The target is an EthD domain-containing protein, possibly one domain of a longer chain. Its binding site here was a mostly helical surface, with aromatic side chains flanked by acidic and other polar ones.

Target sequence: MSTEPYIRVSVCFKKNPDLTNDQFNDYWANNHGPLCTKWMKKYGLLRYVQMHVDRREVQNLSDTIGWRVADFDGIADFHVRKMQDFFDAFADEYYQQTLWVDEEKFVDHNTTIMTIGYDYTVIENDEVVKEHVRDFKLPQHMDLKEGTI

Starting design, a 93-residue minibinder: DDDDDDDDDDRRRRRERALARFQFRLFLYMADHGGSPEQLMRFLERVMRGASEQFLRFFAEAMRDFLRTNPDANPTLREVLREALRMIRERLQ

Folding the sequences together gives this model.
Amino acid sequence: MSTEPYIRVSVCFKKNPDLTNDQFNDYWANNHGPLCTKWMKKYGLLRYVQMHVDRREVQNLSDTIGWRVADFDGIADFHVRKMQDFFDAFADEYYQQTLWVDEEKFVDHNTTIMTIGYDYTVIENDEVVKEHVRDFKLPQHMDLKEGTI
Amino acid sequence: DDDDDDDDDDRRRRRERALARFQFRLFLYMADHGGSPEQLMRFLERVMRGASEQFLRFFAEAMRDFLRTNPDANPTLREVLREALRMIRERLQ
């Protein structure tokens, strides 16, 4: 059974530079998050997840393996059934008057970037997913054998 | 005292300008990705419903700048924006 009937919108940003990372994480989770819940339910968002970036561990890993690090403090993941729900939510007076104002307290809006995409879930709950809403196959695609270890 | 009030007004002005630009760009994305004229107009009406006069001036500025710099844009999109500008003018009077 597919778990992919949604569009993923990811919004990435840096914290307000006036805050420490701990202050940012606390405010986003415990103050701003609760302000969003009724608004998100009003517009039928299927899921909202806050990824609180561990800057220290990201830098430690980068120093070890040499990969470049993404320069964010937070990633907000939204699951919507259709993009119109996202547009409606962000046009709402509550977003303008409450959420946008509140975001200035902990987000540096000049750093915000976003992407839109579709999940292709390969493993879910320790099982290989066999059916997908979007399989991305081209007309010439030939299935390959599952990898062996 | 008076300096503090001016600083707060400047902060509010910058906030509303940034918000107006963000919401206008979201509208443009919607227009480029299958938004019908009805959906586009409804989006603009929602954004304007709770907006301050200062926000509306910034929003109109973004619309006028788009129309001036994009004469080749979809005629239906341009018509939606002209209607929205008329609504803003009426609201501000």

The binder's first helix lay across target Phe87, Phe90, Tyr95 and Trp100, while its second met target Asp88 and Ala91. All structures and binding outcomes below were computed, and none was measured. Each variant carried mutations in the binder and was compared with the running best, initially the starting design.

The first variant combined R15I, M30F and R46I. Binder Arg15 and Arg46 had formed salt bridges with target Glu104 and Asp88, respectively, and binder Met30 had touched target Phe87. Our model suggested that these mutations hindered recognition of the target. No reliable pose emerged, perhaps because isoleucine could replace neither charge pair.

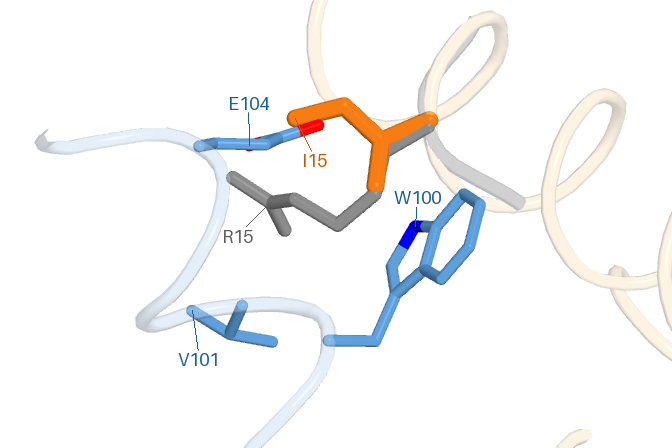
R15I, laid onto the earlier design's pose, with the old side chain gray, the new one orange, and target Trp100, Val101 and Glu104 blue. In every panel, a dashed line is a polar contact in that particular model; the discussion ignores those that don't recur across predictions.

Next came R15V and L26A. Binder Arg15 had also rested against target Trp100 and Val101, and binder Leu26 against target Phe86 and Phe87. By prediction, the pair left the binder holding the target less tightly. Its placement was uncertain, but both shorter side chains would plausibly cover less of the aromatic surface.

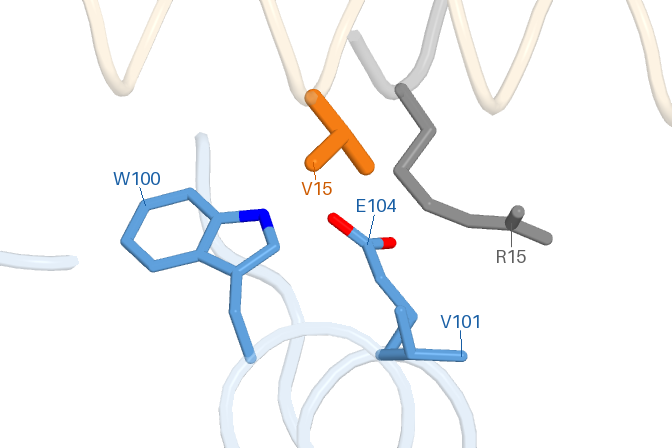
R15V beside target Trp100, Val101 and Glu104.

M30T and R46Y changed the methionine on target Phe87 and the arginine that paired with target Asp88 and hydrogen-bonded to target Tyr43. In this variant, the predicted interaction was weakened. The model could not settle on an arrangement, so the missing charge was only one possible cause.

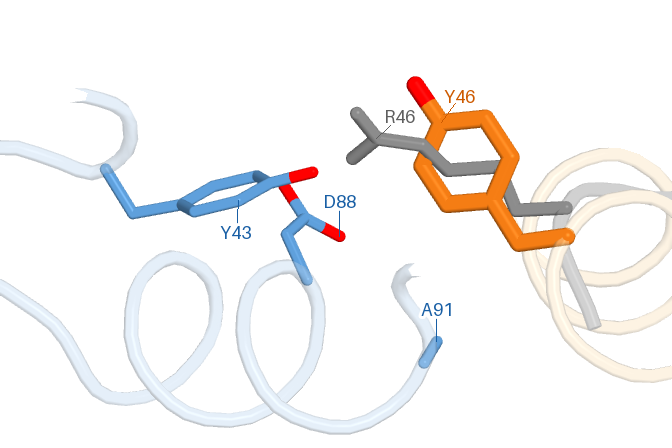
R46Y beside target Tyr43, Asp88 and Ala91.

R15L and F22P replaced the partner of target Glu104 and a ring nestled among target Phe90, Tyr95 and Trp100. The computed binding outlook was negative. There was no dependable pose to inspect, though proline lacks a backbone NH and may have disturbed the helix as well as removing the ring.

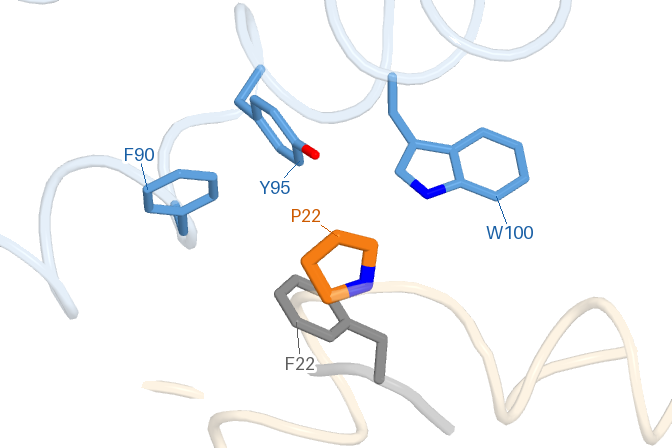
F22P with target Phe90, Tyr95 and Trp100.

Y29V was paired with G50N. Binder Tyr29 had touched target Phe87 and Ile116, while the backbone of binder Gly50, in a loop, had hydrogen-bonded to target Gln97. The outcome was a large gain in predicted binding, and this variant became the running best. The valine still touched target Phe87, and the asparagine hydrogen-bonded to target Glu93. Elsewhere, binder His33 reached target Met83, and binder Arg46 added a salt bridge to target Asp92. A smaller side chain may have let the helix settle, or the new loop contact may have helped; neither mutation was tested alone.

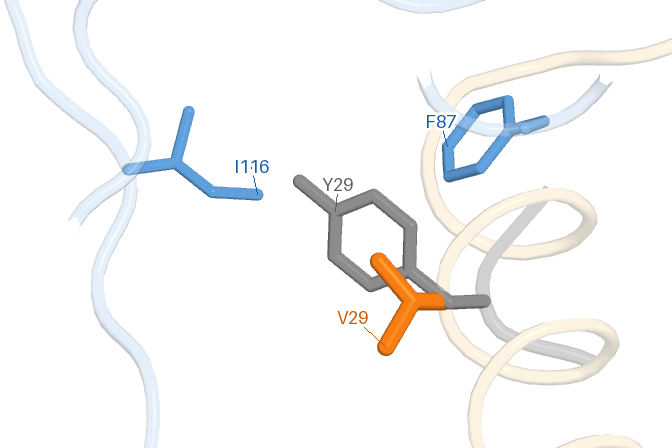
Y29V with target Phe87 and Ile116.

R15K and L26K altered the arginine beside target Glu104 and the leucine then lying against target Phe86, Phe87 and Phe90. Our model suggested that they severely hindered recognition. It gave no trustworthy pose. Burying a lysine charge among phenylalanines was a likely cost, although the change at binder position 15 could also have contributed.

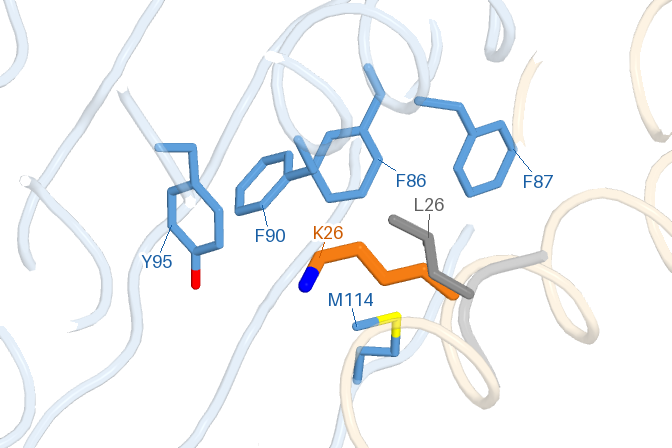
L26K among target Phe86, Phe87, Phe90, Tyr95 and Met114.

L19F and L26Y enlarged binder Leu19, which had touched target Gln96 and Trp100, and binder Leu26 in the target's phenylalanine cluster. The binder was predicted to hold the target far less tightly. It could not be placed with confidence, possibly because rigid rings crowded spaces that suited leucine.

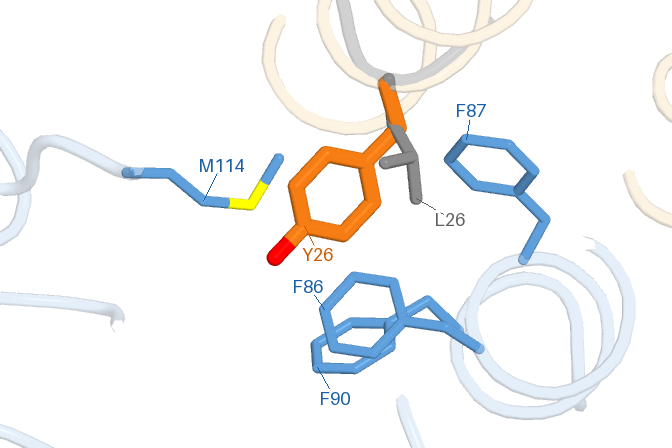
L26Y among target Phe86, Phe87, Phe90 and Met114.

A18G and V47I followed. Binder Ala18, in the first helix, had only grazed target Trp100; binder Val47, in the second, had touched target Ala91 and hydrogen-bonded through its backbone to target Gln96. In this variant, the modelled interaction was strengthened, and both mutations were carried forward. The glycine remained marginal, and the isoleucine kept the backbone bond without adding packing. The contacts did not explain the gain.

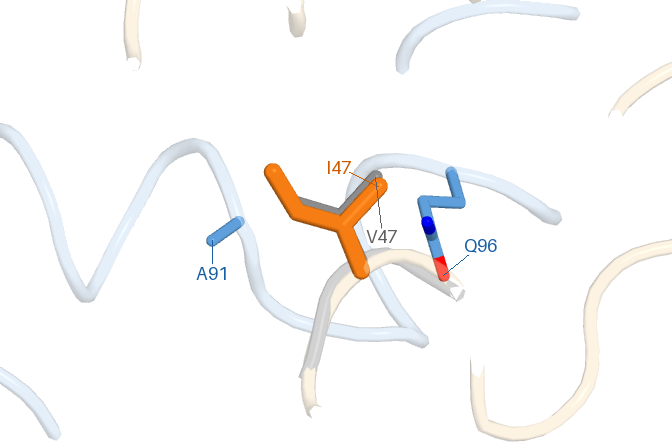
V47I beside target Ala91 and Gln96.

Another variant joined Q23R, R46L and F55V. Binder Gln23 had hydrogen-bonded to target Gln96 and the backbone of target Phe90, binder Arg46 had paired with target Asp88 and Asp92, and binder Phe55, in the third helix, had no lasting contact. The predicted binding outlook was strongly negative. The new arginine reached more of the target backbone, but the leucine merely touched target Ala91, and binder Ile47 lost its bond to target Gln96. Losing the salt bridges probably contributed.

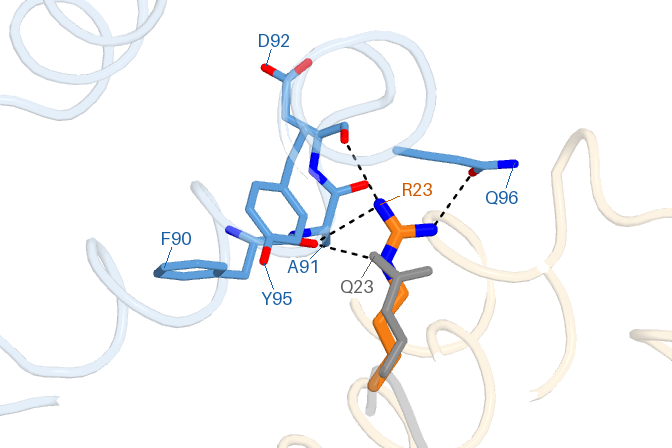
Q23R with target Phe90, Ala91, Asp92, Tyr95 and Gln96.

G18W, H33F and F43Y changed a glycine near target Trp100, a histidine on target Met83 and Phe87, and a second-helix phenylalanine on target Phe87 and Ala91. The outcome was a large loss of predicted binding. The new residues added contacts with target His109, Ile116 and the Phe87 backbone, respectively. However, binder Arg15 lost its salt bridge and binder Phe22 left target Trp100. The bulky new tryptophan may have displaced these neighbours, so that added contacts came at the expense of more useful ones.

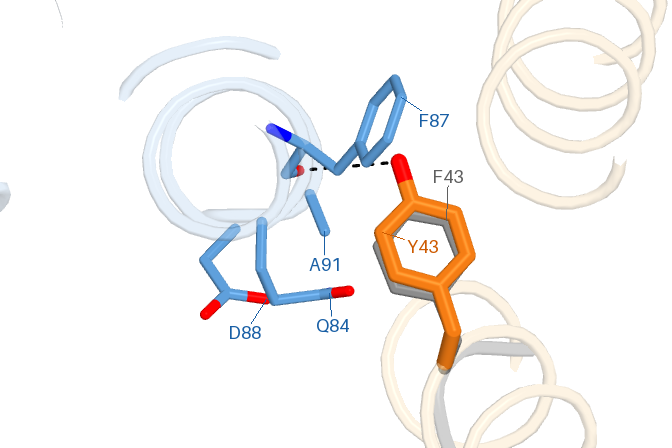
F43Y beside target Gln84, Phe87, Asp88 and Ala91.

R15L and M30Y replaced the arginine spanning target Trp100, Val101 and Glu104 and the methionine on target Phe87. Our model suggested that the pair hindered recognition. The tyrosine still touched target Phe87, and the leucine kept a backbone hydrogen bond to target Trp100. Gone were the salt bridge and the packing against target Trp100 and Val101, which made R15L the likelier cause.

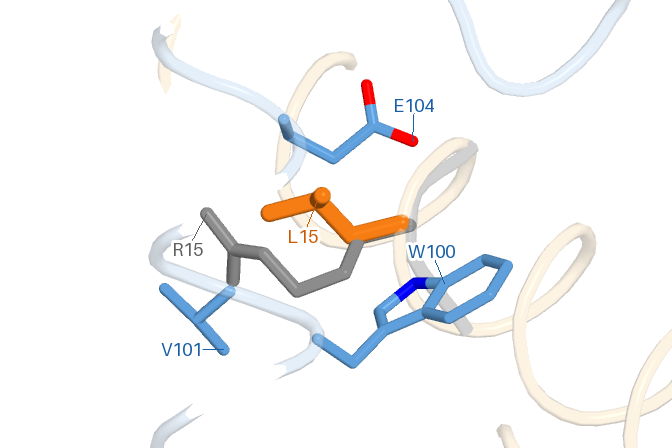
R15L with target Trp100, Val101 and Glu104.

D2S, H33L and A51P came together. Binder His33, in the first helix, had touched target Met83 and Phe87, whereas binder Asp2 and Ala51 sat in loops without stable target contacts. The mutations were predicted to leave the binder holding the target more tightly, and all three entered the running best. The leucine kept the histidine's partners. Binder Arg46 gained packing against target Asp88 and Ala91, while binder Leu26 lost target Phe86 and Phe87. Leucine may have suited its nonpolar neighbours better, or proline may have stiffened its loop.

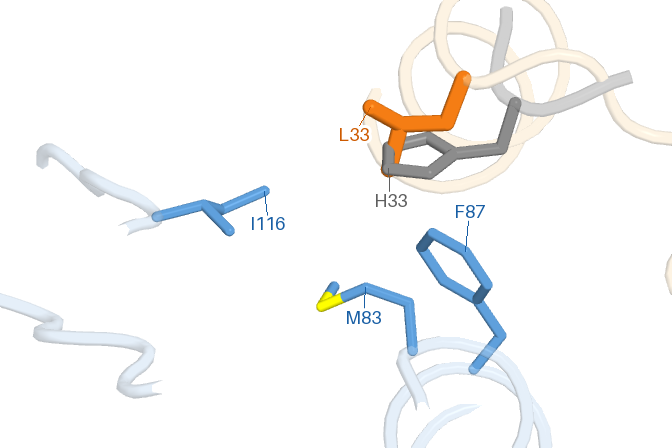
H33L beside target Met83, Phe87 and Ile116.

Q23R was then combined with E83R and E90R. The binder's glutamine had bonded to target Phe90 and Gln96, while its two fourth-helix glutamates had no persistent target contact. In this variant, the computed interaction was weakened. Binder Arg23 again bonded to the backbone of target Phe90, Ala91 and Asp92, and binder Ile47 again lost its bond to target Gln96. The repetition suggested that arginine disturbed this polar network, although the added positive charge elsewhere could also have mattered.

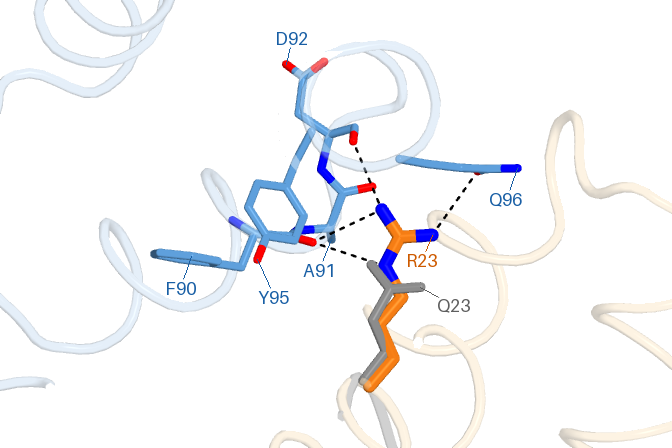
Q23R near target Phe90, Ala91, Asp92, Tyr95 and Gln96.

L19F, F22Y and R46G altered two binder residues against target Trp100 and the arginine anchored at target Tyr43 and Asp88. The modelled binding outlook was sharply negative. The binder shifted, its Tyr22 no longer reached target Phe90, and its Arg15 lost the salt bridge to target Glu104. Binder Arg42 took over the pairing with target Asp88, apparently without compensating. The missing anchor and the bulkier side chains could each have driven the shift.

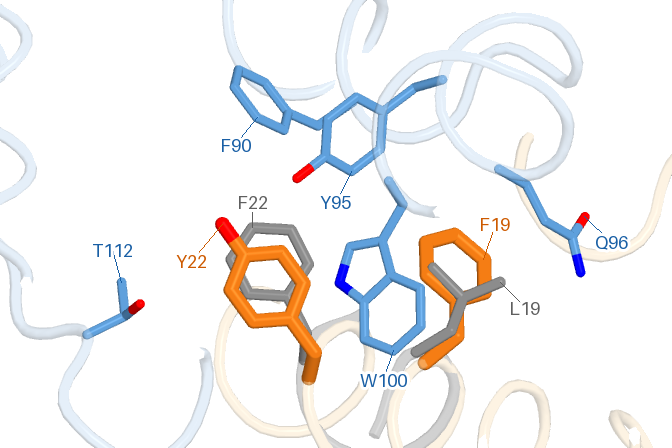
F22Y and L19F with target Phe90, Tyr95, Gln96 and Trp100.

R46Y and F55Q changed that same partner of target Asp88 and a phenylalanine that only brushed target Gln96. The outcome was a large loss of computed binding. The glutamine made no lasting contact. The tyrosine kept a hydrogen bond to target Tyr43 and touched target Ala91 and Asp92, but lost target Asp88 altogether. Since binder Phe55 was peripheral, this pointed to the arginine's charge pairing without isolating it.

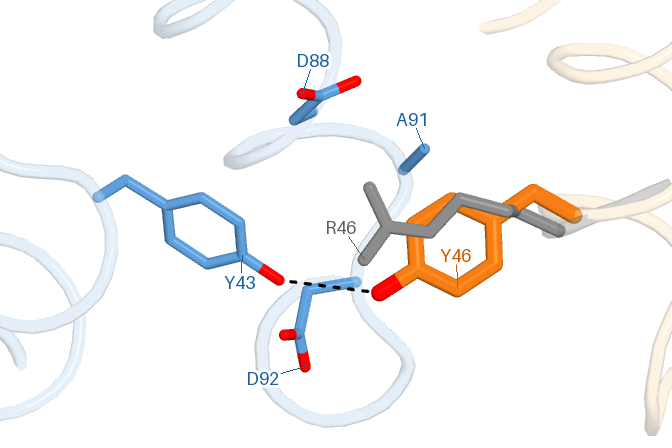
R46Y with target Tyr43, Asp88, Ala91 and Asp92.

R11L, F22R and L26Q all fell in the first helix. Binder Arg11 had skimmed target Glu104, binder Phe22 had sat among the target's aromatic rings, and binder Leu26 had touched target Phe90 and Met114. Our model suggested that the mutations greatly hindered recognition. No convincing pose remained, plausibly because two polar side chains now faced the site's nonpolar centre.

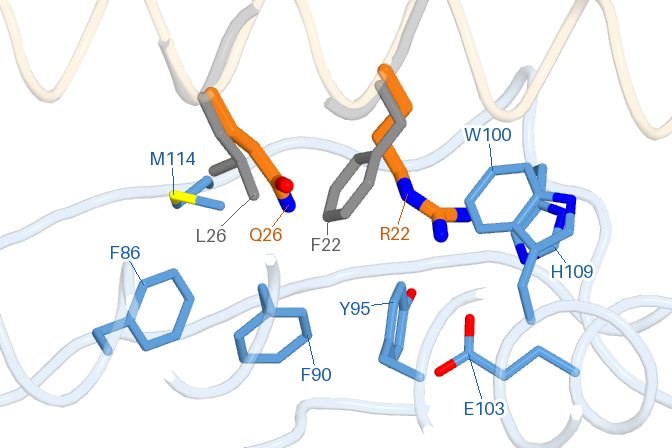
F22R and L26Q, laid onto the earlier design's pose, near target Phe86, Phe90, Tyr95, Trp100 and Met114.

The best design overall carried D2S, A18G, Y29V, H33L, V47I, G50N and A51P. It was predicted to bind far better than the start, with a confidently modelled interface.

Final sequence: DSDDDDDDDDRRRRRERGLARFQFRLFLVMADLGGSPEQLMRFLERIMRNPSEQFLRFFAEAMRDFLRTNPDANPTLREVLREALRMIRERLQ

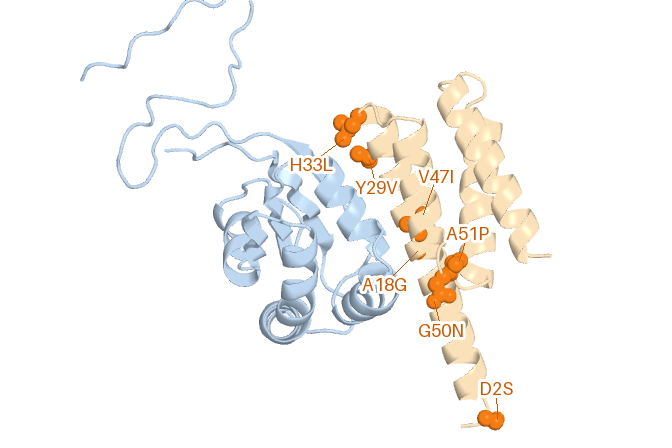
The final complex, with the target pale blue, the binder pale orange and side chains that differ from the start as orange spheres.

Against this target, the predictions favor a nonpolar helical face flanked by two arginines: binder Arg15 for target Glu104 and Trp100, and binder Arg46 for target Asp88 and Tyr43. Every variant replacing either fared worse, though always alongside other mutations. Between them, the predictions favor binder Phe22 and the moderately sized Leu19 and Leu26 against the target's aromatic rings, with binder Val29, Met30, Leu33 and Phe43 around target Phe87.

At the polar edge, they favor neutral hydrogen bonding, from binder Gln23 and the Ile47 backbone to target Gln96, and from binder Asn50 to target Glu93. They argue against proline or polar side chains at binder positions 22 and 26, arginine at 23, and larger rings at 18, 19 and 26, even where a bigger side chain adds contacts.